The target was a GIY-YIG domain-containing protein.

Target sequence: MYFVYILECVDGTYYTGITNKLRNRIRRHQQGKGAKYTRGRLPVILRYIEICSGKSEALKREYQIKKMKRGEKEYLIKMFDKERMKNSVYPKEL

Starting antibody Fv, with heavy (HC) and light (LC) chains each numbered sequentially: VH: QVQLVQSGAEVKKPGASVKVSCKASGYTFTFSRMNWVRQAPGQGLEWMGEIRPGSGKAYYDEKFQGRVTMTRDTSISTAYMELSRLRSDDTAVYYCARPNLISPIGLAYWGQGTTVTVSS VL: DIQMTQSPSFLSASVGDRVTITCRASQSIKSYLAWYQQKPEKAPKRLIYKASTLDSGVPSRFSGSGSGTEFTLTISSLQPEDFATYYCQQDDDLTRTFGQGTKLEIK

Predicted complex (target, then binder):
Amino acid sequence: MYFVYILECVDGTYYTGITNKLRNRIRRHQQGKGAKYTRGRLPVILRYIEICSGKSEALKREYQIKKMKRGEKEYLIKMFDKERMKNSVYPKEL
Amino acid sequence: QVQLVQSGAEVKKPGASVKVSCKASGYTFTFSRMNWVRQAPGQGLEWMGEIRPGSGKAYYDEKFQGRVTMTRDTSISTAYMELSRLRSDDTAVYYCARPNLISPIGLAYWGQGTTVTVSS
Amino acid sequence: DIQMTQSPSFLSASVGDRVTITCRASQSIKSYLAWYQQKPEKAPKRLIYKASTLDSGVPSRFSGSGSGTEFTLTISSLQPEDFATYYCQQDDDLTRTFGQGTKLEIK
């Protein structure tokens, strides 16, 4: 099981990544041991999660999300937030 | 190439149920929510609900709550909409539709529609 | 549900005319609005998303504007293929709603 995620950086920009260990990966970003992009933009906030069945699907989805303009990423985040508030399968606390 | 191919026309009696299928191809089925929209003859578009194919979680418009069930089978990339206790005013064309994976606002791809006729 | 009201419901115009269709939301939907064109016996086609962004392949004579509660679709110079029914749709909530439609007919 893989996750595709979006982090909001301190400068308000977004970072998209994948992982099979979400908590560990987010912790590494916060410690400055993640991607070059996020190291200079700490702290980061987890804003979006999407579950994929495997790494190949997660990579395809990551590529698609990276092609989105900011407004489309904000739409994903907004709908994810609304879904969490209505007792979705996604965690309410990130 | 994205395609949404729906099951054929149905004729039903009042009180019966109908189950419409929507087979998806040309994209990863679990990456996009599947919506159902109907249109009665000479009338406007009416959103019925959506399903997240990954989780199977569905959200319905209040008008259909209790009568509609949306499901999917990810092994064959197919979404389903079942409407029960049919009435004559459920006569409509039923569409499946999904957003674009990169520009996800609105419904970019539509099935050909399935005509459901409810008559005594 | 968020109510979407279109005006006019019916519009008669000539080729070459500039036409404007208005959509009002019962509460702010920011810019989360799409416009659709539907021809008889066909599924709807999305023209515009996020209030003002044209879909790929949509002619530049189509434009959208507005935010909050009031939105417009404009066709700057009407062509024969533009006679159709037009719908707006809000996409701000998990529950989506369409306007009632505007039928655009040749004068």

All structures and binding outcomes were computed predictions, and none was tested experimentally.

The first variant combined HC arginine 33 to tyrosine, HC leucine 101 to glutamine and HC isoleucine 102 to arginine, and its predicted binding was far lower. In the starting design, HC Arg33 hydrogen-bonded to target Tyr75, HC Leu101 lay against target Gln64 with a backbone hydrogen bond to Arg61, and HC Ile102 covered target Lys67 and Met68. The variant could not be placed reliably. Polar replacements may have spoiled the packing, but no single substitution could be blamed.

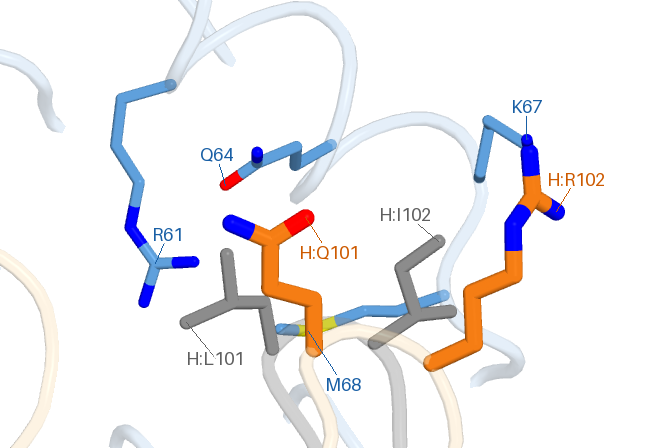
HC leucine 101 to glutamine and isoleucine 102 to arginine are overlaid on the earlier pose, with old side chains gray, new ones orange and target Arg61, Gln64, Lys67 and Met68 blue. Throughout, dashed lines are the polar contacts of just the one model drawn; some don't hold up in repeat predictions, and the text doesn't count them.

HC serine 55 to aspartate and LC leucine 94 to tyrosine, applied to the starting design, yielded a looser predicted binder. Neither residue at HC position 55 made a stable contact. LC Leu94 had rested against target Met79, Lys82 and Lys86, whereas tyrosine engaged only Lys86, through packing and a hydrogen bond. HC Arg33 also exchanged target Tyr75 for a salt bridge with Glu83. The narrower packing may have outweighed new polar contacts from LC Asp92 and Asp93 to target Lys82.

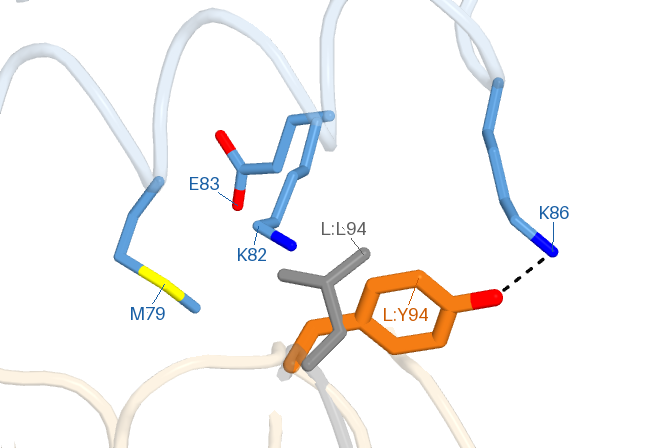
LC leucine 94 to tyrosine is shown with target Met79, Lys82, Glu83 and Lys86.

Once HC phenylalanine 31 to leucine was made, the modelled interaction stayed about as strong. The ring had spanned target Glu57, Lys60, Arg61 and Gln64, while leucine reached only Arg61, suggesting that a smaller hydrophobic group sufficed on this helix. The starting sequence remained the working design.

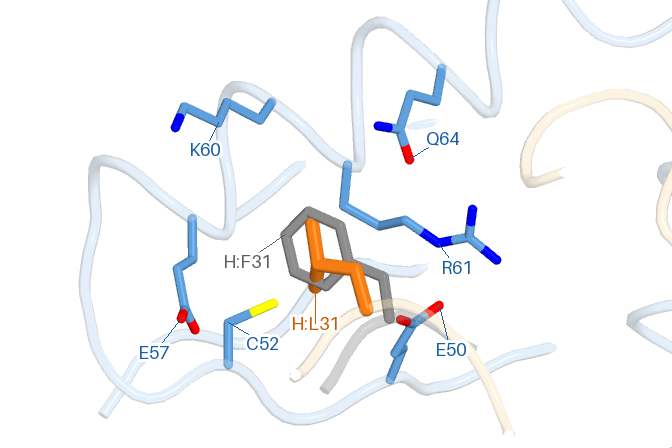
HC phenylalanine 31 to leucine is shown with target Glu57, Lys60, Arg61 and Gln64.

With LC tyrosine 32 to lysine, the predicted grip on the target was far looser. The tyrosine had packed against target Tyr75 and Lys78, and no dependable binding mode emerged without it. Lysine probably failed by both removing the aromatic surface and bringing a positive charge next to target Lys78.

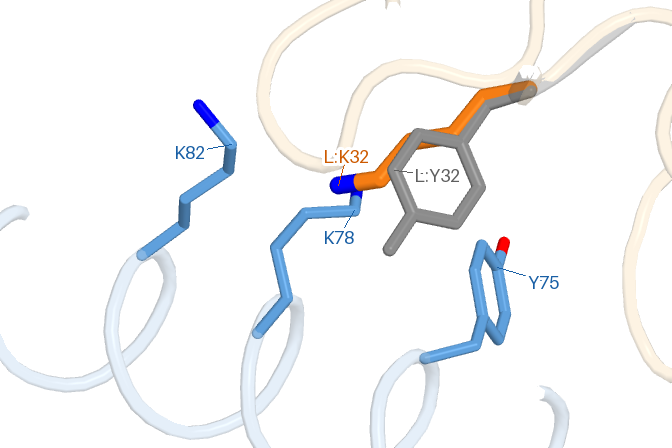
LC tyrosine 32 to lysine is overlaid on the earlier pose beside target Tyr75, Lys78 and Lys82.

Per the model, HC threonine 28 to tryptophan, HC isoleucine 102 to tyrosine and LC leucine 94 to glutamine together probably impaired recognition severely. HC Thr28 had only grazed target Glu57 and Lys60, but HC Ile102 and LC Leu94 had covered the patches around target Met68 and Met79. Replacing both aliphatic side chains was a plausible cause, although the variant's placement was too uncertain to tell.

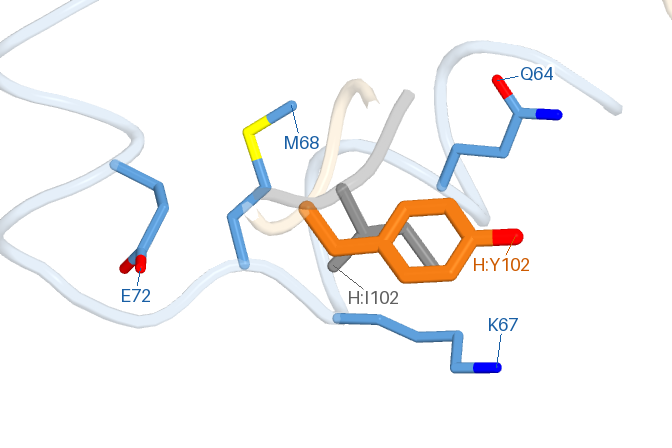
HC isoleucine 102 to tyrosine is overlaid on the earlier pose beside target Gln64, Lys67, Met68 and Glu72.

As far as predicted binding went, HC arginine 33 to leucine was highly detrimental. Leucine could not reproduce the hydrogen bond to target Tyr75, and the complex lost its well-defined arrangement. Since this substitution stood alone, the position appeared to need arginine's reach, charge or hydrogen-bonding capacity.

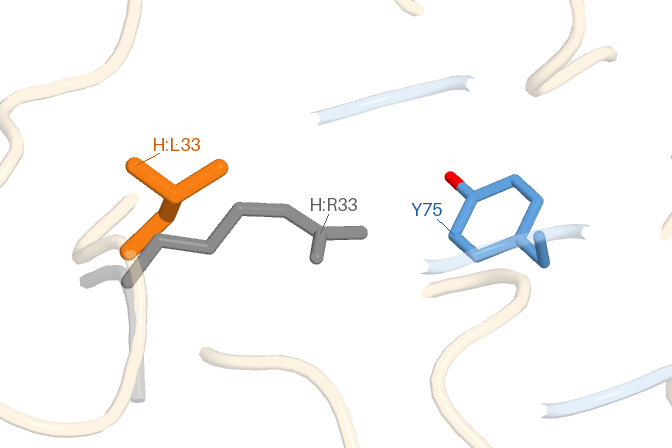
HC arginine 33 to leucine is shown with target Tyr75.

For LC lysine 50 to aspartate, computed binding was steady. Lysine had only brushed target Gly71 and aspartate made no lasting contact, so this peripheral site seemed to tolerate either charge. LC Asp93 gained a salt bridge with target Lys82, while a backbone hydrogen bond to target Lys78 and packing against Met79 disappeared. The substitution was not kept.

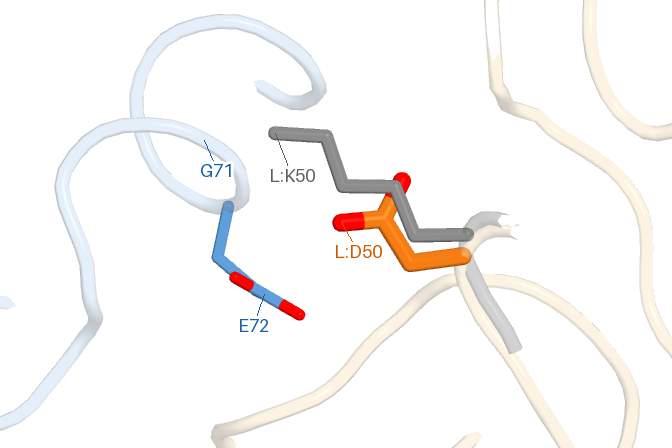
LC lysine 50 to aspartate is shown with target Gly71 and Glu72.

HC phenylalanine 31 to leucine and HC alanine 58 to threonine, applied together, yielded a tighter predicted binder, which became the working design. HC Leu31 now lay along target Glu57, Lys60 and Arg61, while HC position 58 had no steady contact before or after. Because leucine alone had been neutral, threonine presumably contributed, alone or in combination, but the contacts did not show how.

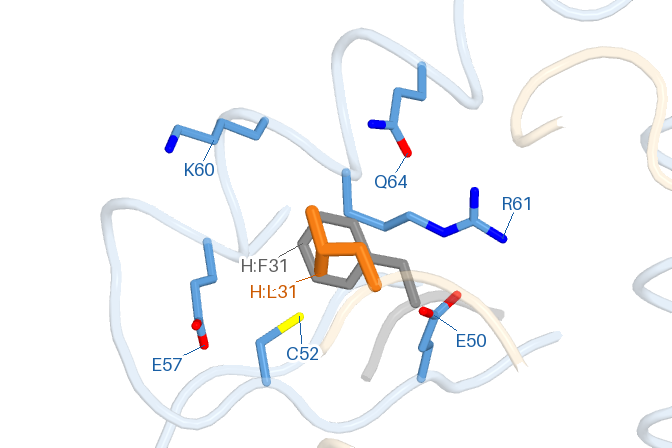
HC phenylalanine 31 to leucine is shown beside target Glu57, Lys60, Arg61 and Gln64.

Once LC aspartate 93 to serine was made, the modelled interaction was undermined, and the variant was set aside. Aspartate had lightly touched target Met79 and Lys82, and serine skimmed only Met79. HC Arg33 lost its hydrogen bond to target Tyr75, and LC Leu94 its packing against target Glu83. Removing a negative charge near target Lys82 may have reduced electrostatic attraction.

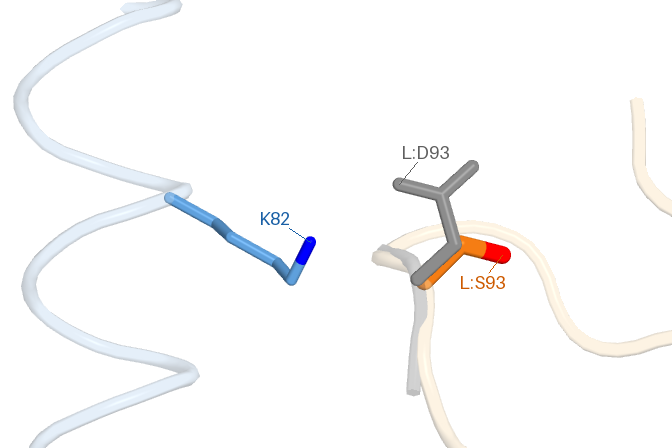
LC aspartate 93 to serine is shown with target Lys82.

With HC glycine 54 to valine, LC lysine 30 to glutamate and LC aspartate 93 to serine, the predicted grip was tighter, and all three entered the working design. Neither HC Gly54 nor LC Lys30 had made stable contacts. Valine now packed against target Ile51, Cys52 and Ser53, and glutamate formed a salt bridge with target Lys78, while LC Ser93 stayed marginal. Among other shifts, HC Thr28 gained a hydrogen bond to target Lys60 and HC Arg33 lost its own to target Tyr75. The added hydrophobic surface and complementary charge probably outweighed serine, which had been unfavorable alone, but their shares were not separable.

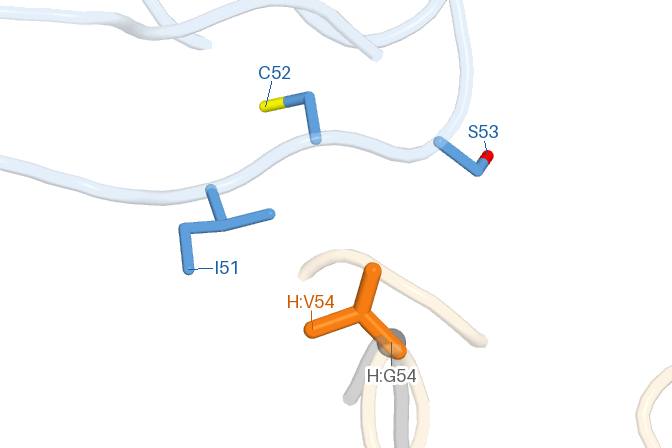
HC glycine 54 to valine is shown with target Ile51, Cys52 and Ser53.

Per the model, HC arginine 52 to serine with LC tyrosine 32 to threonine probably impaired recognition greatly. HC Arg52 had formed a salt bridge with target Glu83, and LC Tyr32 had lain against target Tyr75 and Lys78. No trustworthy complex was obtained, and the short, neutral replacements seemed unable to fill either role.

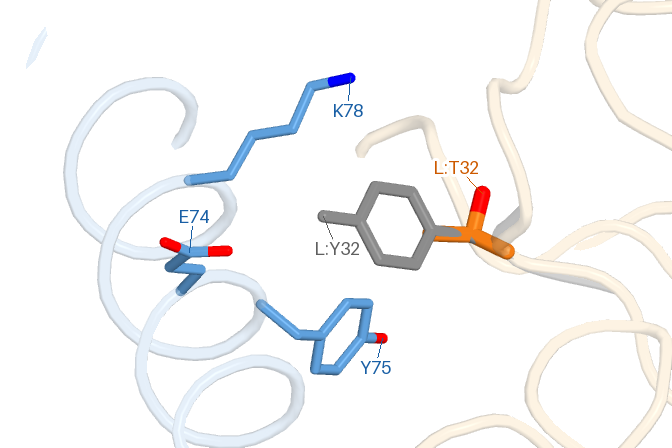
LC tyrosine 32 to threonine is overlaid on the earlier pose beside target Glu74, Tyr75 and Lys78.

For expected binding, the combination of HC valine 54 to glycine, HC isoleucine 102 to aspartate and LC aspartate 92 to glutamate was strongly detrimental. Glycine gave up the packing against target Ile51, Cys52 and Ser53. HC Ile102 had covered target Gln64, Lys67 and Met68, whereas aspartate merely grazed Gln64, Met68 and the like-charged Glu72. LC Glu92 lost a backbone hydrogen bond but kept the salt bridges with target Lys78 and Lys82, making the HC substitutions the likelier causes.

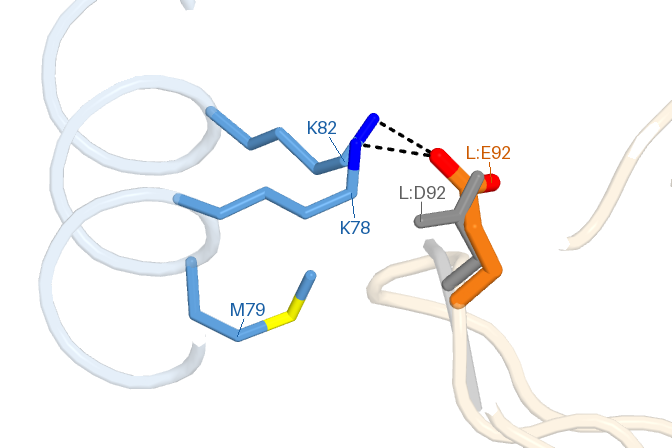
LC aspartate 92 to glutamate is shown with target Lys78, Met79 and Lys82.

For HC leucine 31 to phenylalanine with LC aspartate 55 to serine, predicted binding was lower. Phenylalanine added target Lys60 and Gln64 to leucine's contacts, but HC Val54, Ile102 and Pro104 lost packing against target Cys52, Gln64 and Met68, respectively. The larger ring may have displaced these residues, although an indirect effect from LC position 55, which made no steady contact, could not be excluded.

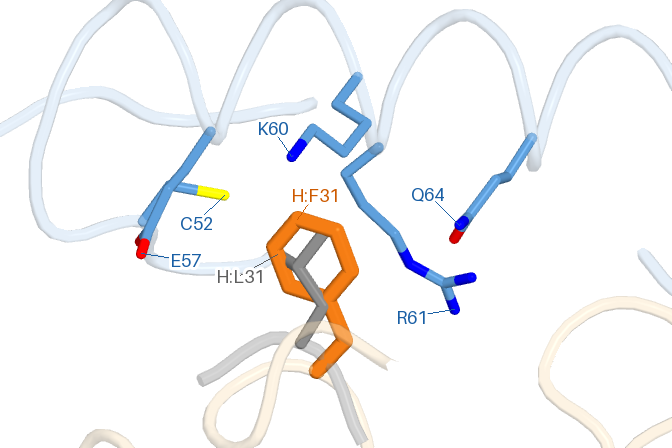
HC leucine 31 to phenylalanine is shown with target Cys52, Glu57, Lys60, Arg61 and Gln64.

HC serine 55 to aspartate, applied alone, yielded a tighter predicted binder and was carried forward. Serine had lacked a stable contact, while aspartate lightly touched target Asn87 and Val89. Nearby HC Lys57 gained packing against target Asn87, though LC Lys50 lost a salt bridge with target Glu72. Aspartate may have helped seat its loop on the target. Its earlier poor showing could therefore have reflected the accompanying LC Tyr94 or the different background.

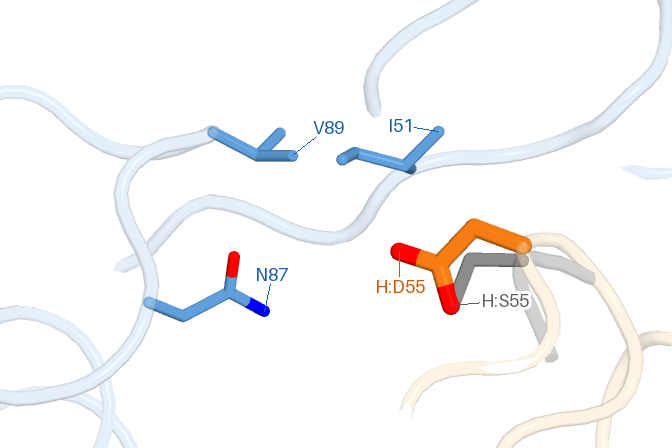
HC serine 55 to aspartate is shown with target Ile51, Asn87 and Val89.

Once HC valine 54 to leucine, LC glutamate 30 to asparagine and LC serine 93 to tyrosine were made, the modelled interaction was greatly undermined. HC Leu54 kept target Ile51 and Ser53 but lost Cys52, and HC Leu31 left target Glu57. Neutral LC Asn30 forfeited the salt bridge with target Lys78, while LC Tyr93 remained peripheral. A poorer fit and the missing charge were both plausible causes.

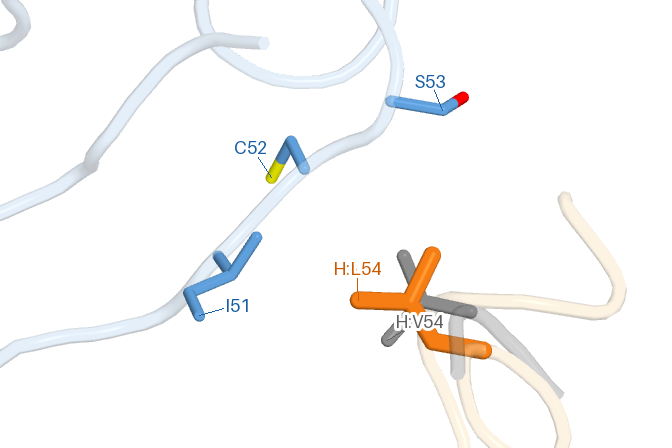
HC valine 54 to leucine is shown with target Ile51, Cys52 and Ser53.

With HC leucine 31 to glutamine, the predicted grip was looser. Packing against target Glu57 and Arg61 gave way to a hydrogen bond with the Glu57 backbone, and HC Val54 withdrew from target Cys52 and Ser53. The polar contact apparently did not repay the lost nonpolar packing.

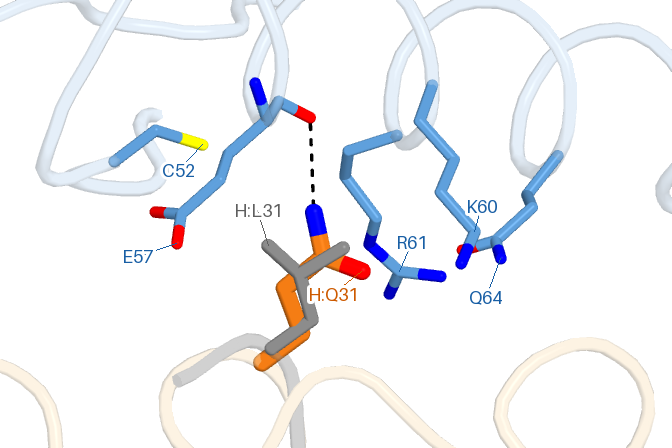
HC leucine 31 to glutamine is shown with target Cys52, Glu57, Lys60, Arg61 and Gln64.

The best design carried HC Leu31, Val54, Asp55 and Thr58 with LC Glu30 and Ser93. It was predicted to bind far better than the start, and its interface was modelled with confidence.

Final sequence: VH: QVQLVQSGAEVKKPGASVKVSCKASGYTFTLSRMNWVRQAPGQGLEWMGEIRPVDGKTYYDEKFQGRVTMTRDTSISTAYMELSRLRSDDTAVYYCARPNLISPIGLAYWGQGTTVTVSS VL: DIQMTQSPSFLSASVGDRVTITCRASQSIESYLAWYQQKPEKAPKRLIYKASTLDSGVPSRFSGSGSGTEFTLTISSLQPEDFATYYCQQDDSLTRTFGQGTKLEIK

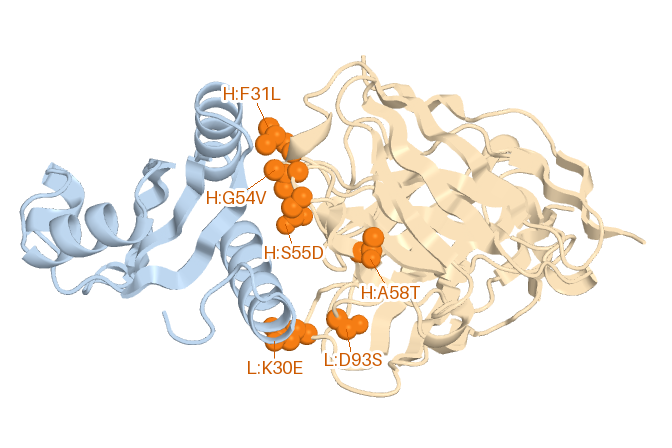
The final complex is shown with the target pale blue, the binder pale orange and side chains that differ from the start as orange spheres.

Overall, the predictions favored aliphatic packing by HC Leu31 on target Glu57 and Arg61, HC Val54 on target Ile51 to Ser53, HC Leu101 and Ile102 along target Gln64 to Met68, and LC Leu94 around target Lys82 and Lys86. Target Tyr75 was surrounded by aromatic LC Tyr32, hydrogen-bonding LC Asp91, and HC Pro104 and Ile105. Complementary charges were also favored, with acidic LC Glu30 facing target Lys78, LC Asp92 facing target Lys78 and Lys82, and HC Arg33 and Arg52 facing target Glu83. HC Asp55, and possibly Thr58, helped with little or no direct contact. Single substitutions argued against glutamine at HC 31, leucine at HC 33, lysine at LC 32 and serine alone at LC 93. Combined variants argued, less conclusively, against charged or aromatic residues at HC 102, glycine or leucine at HC 54, and tyrosine or glutamine at LC 94.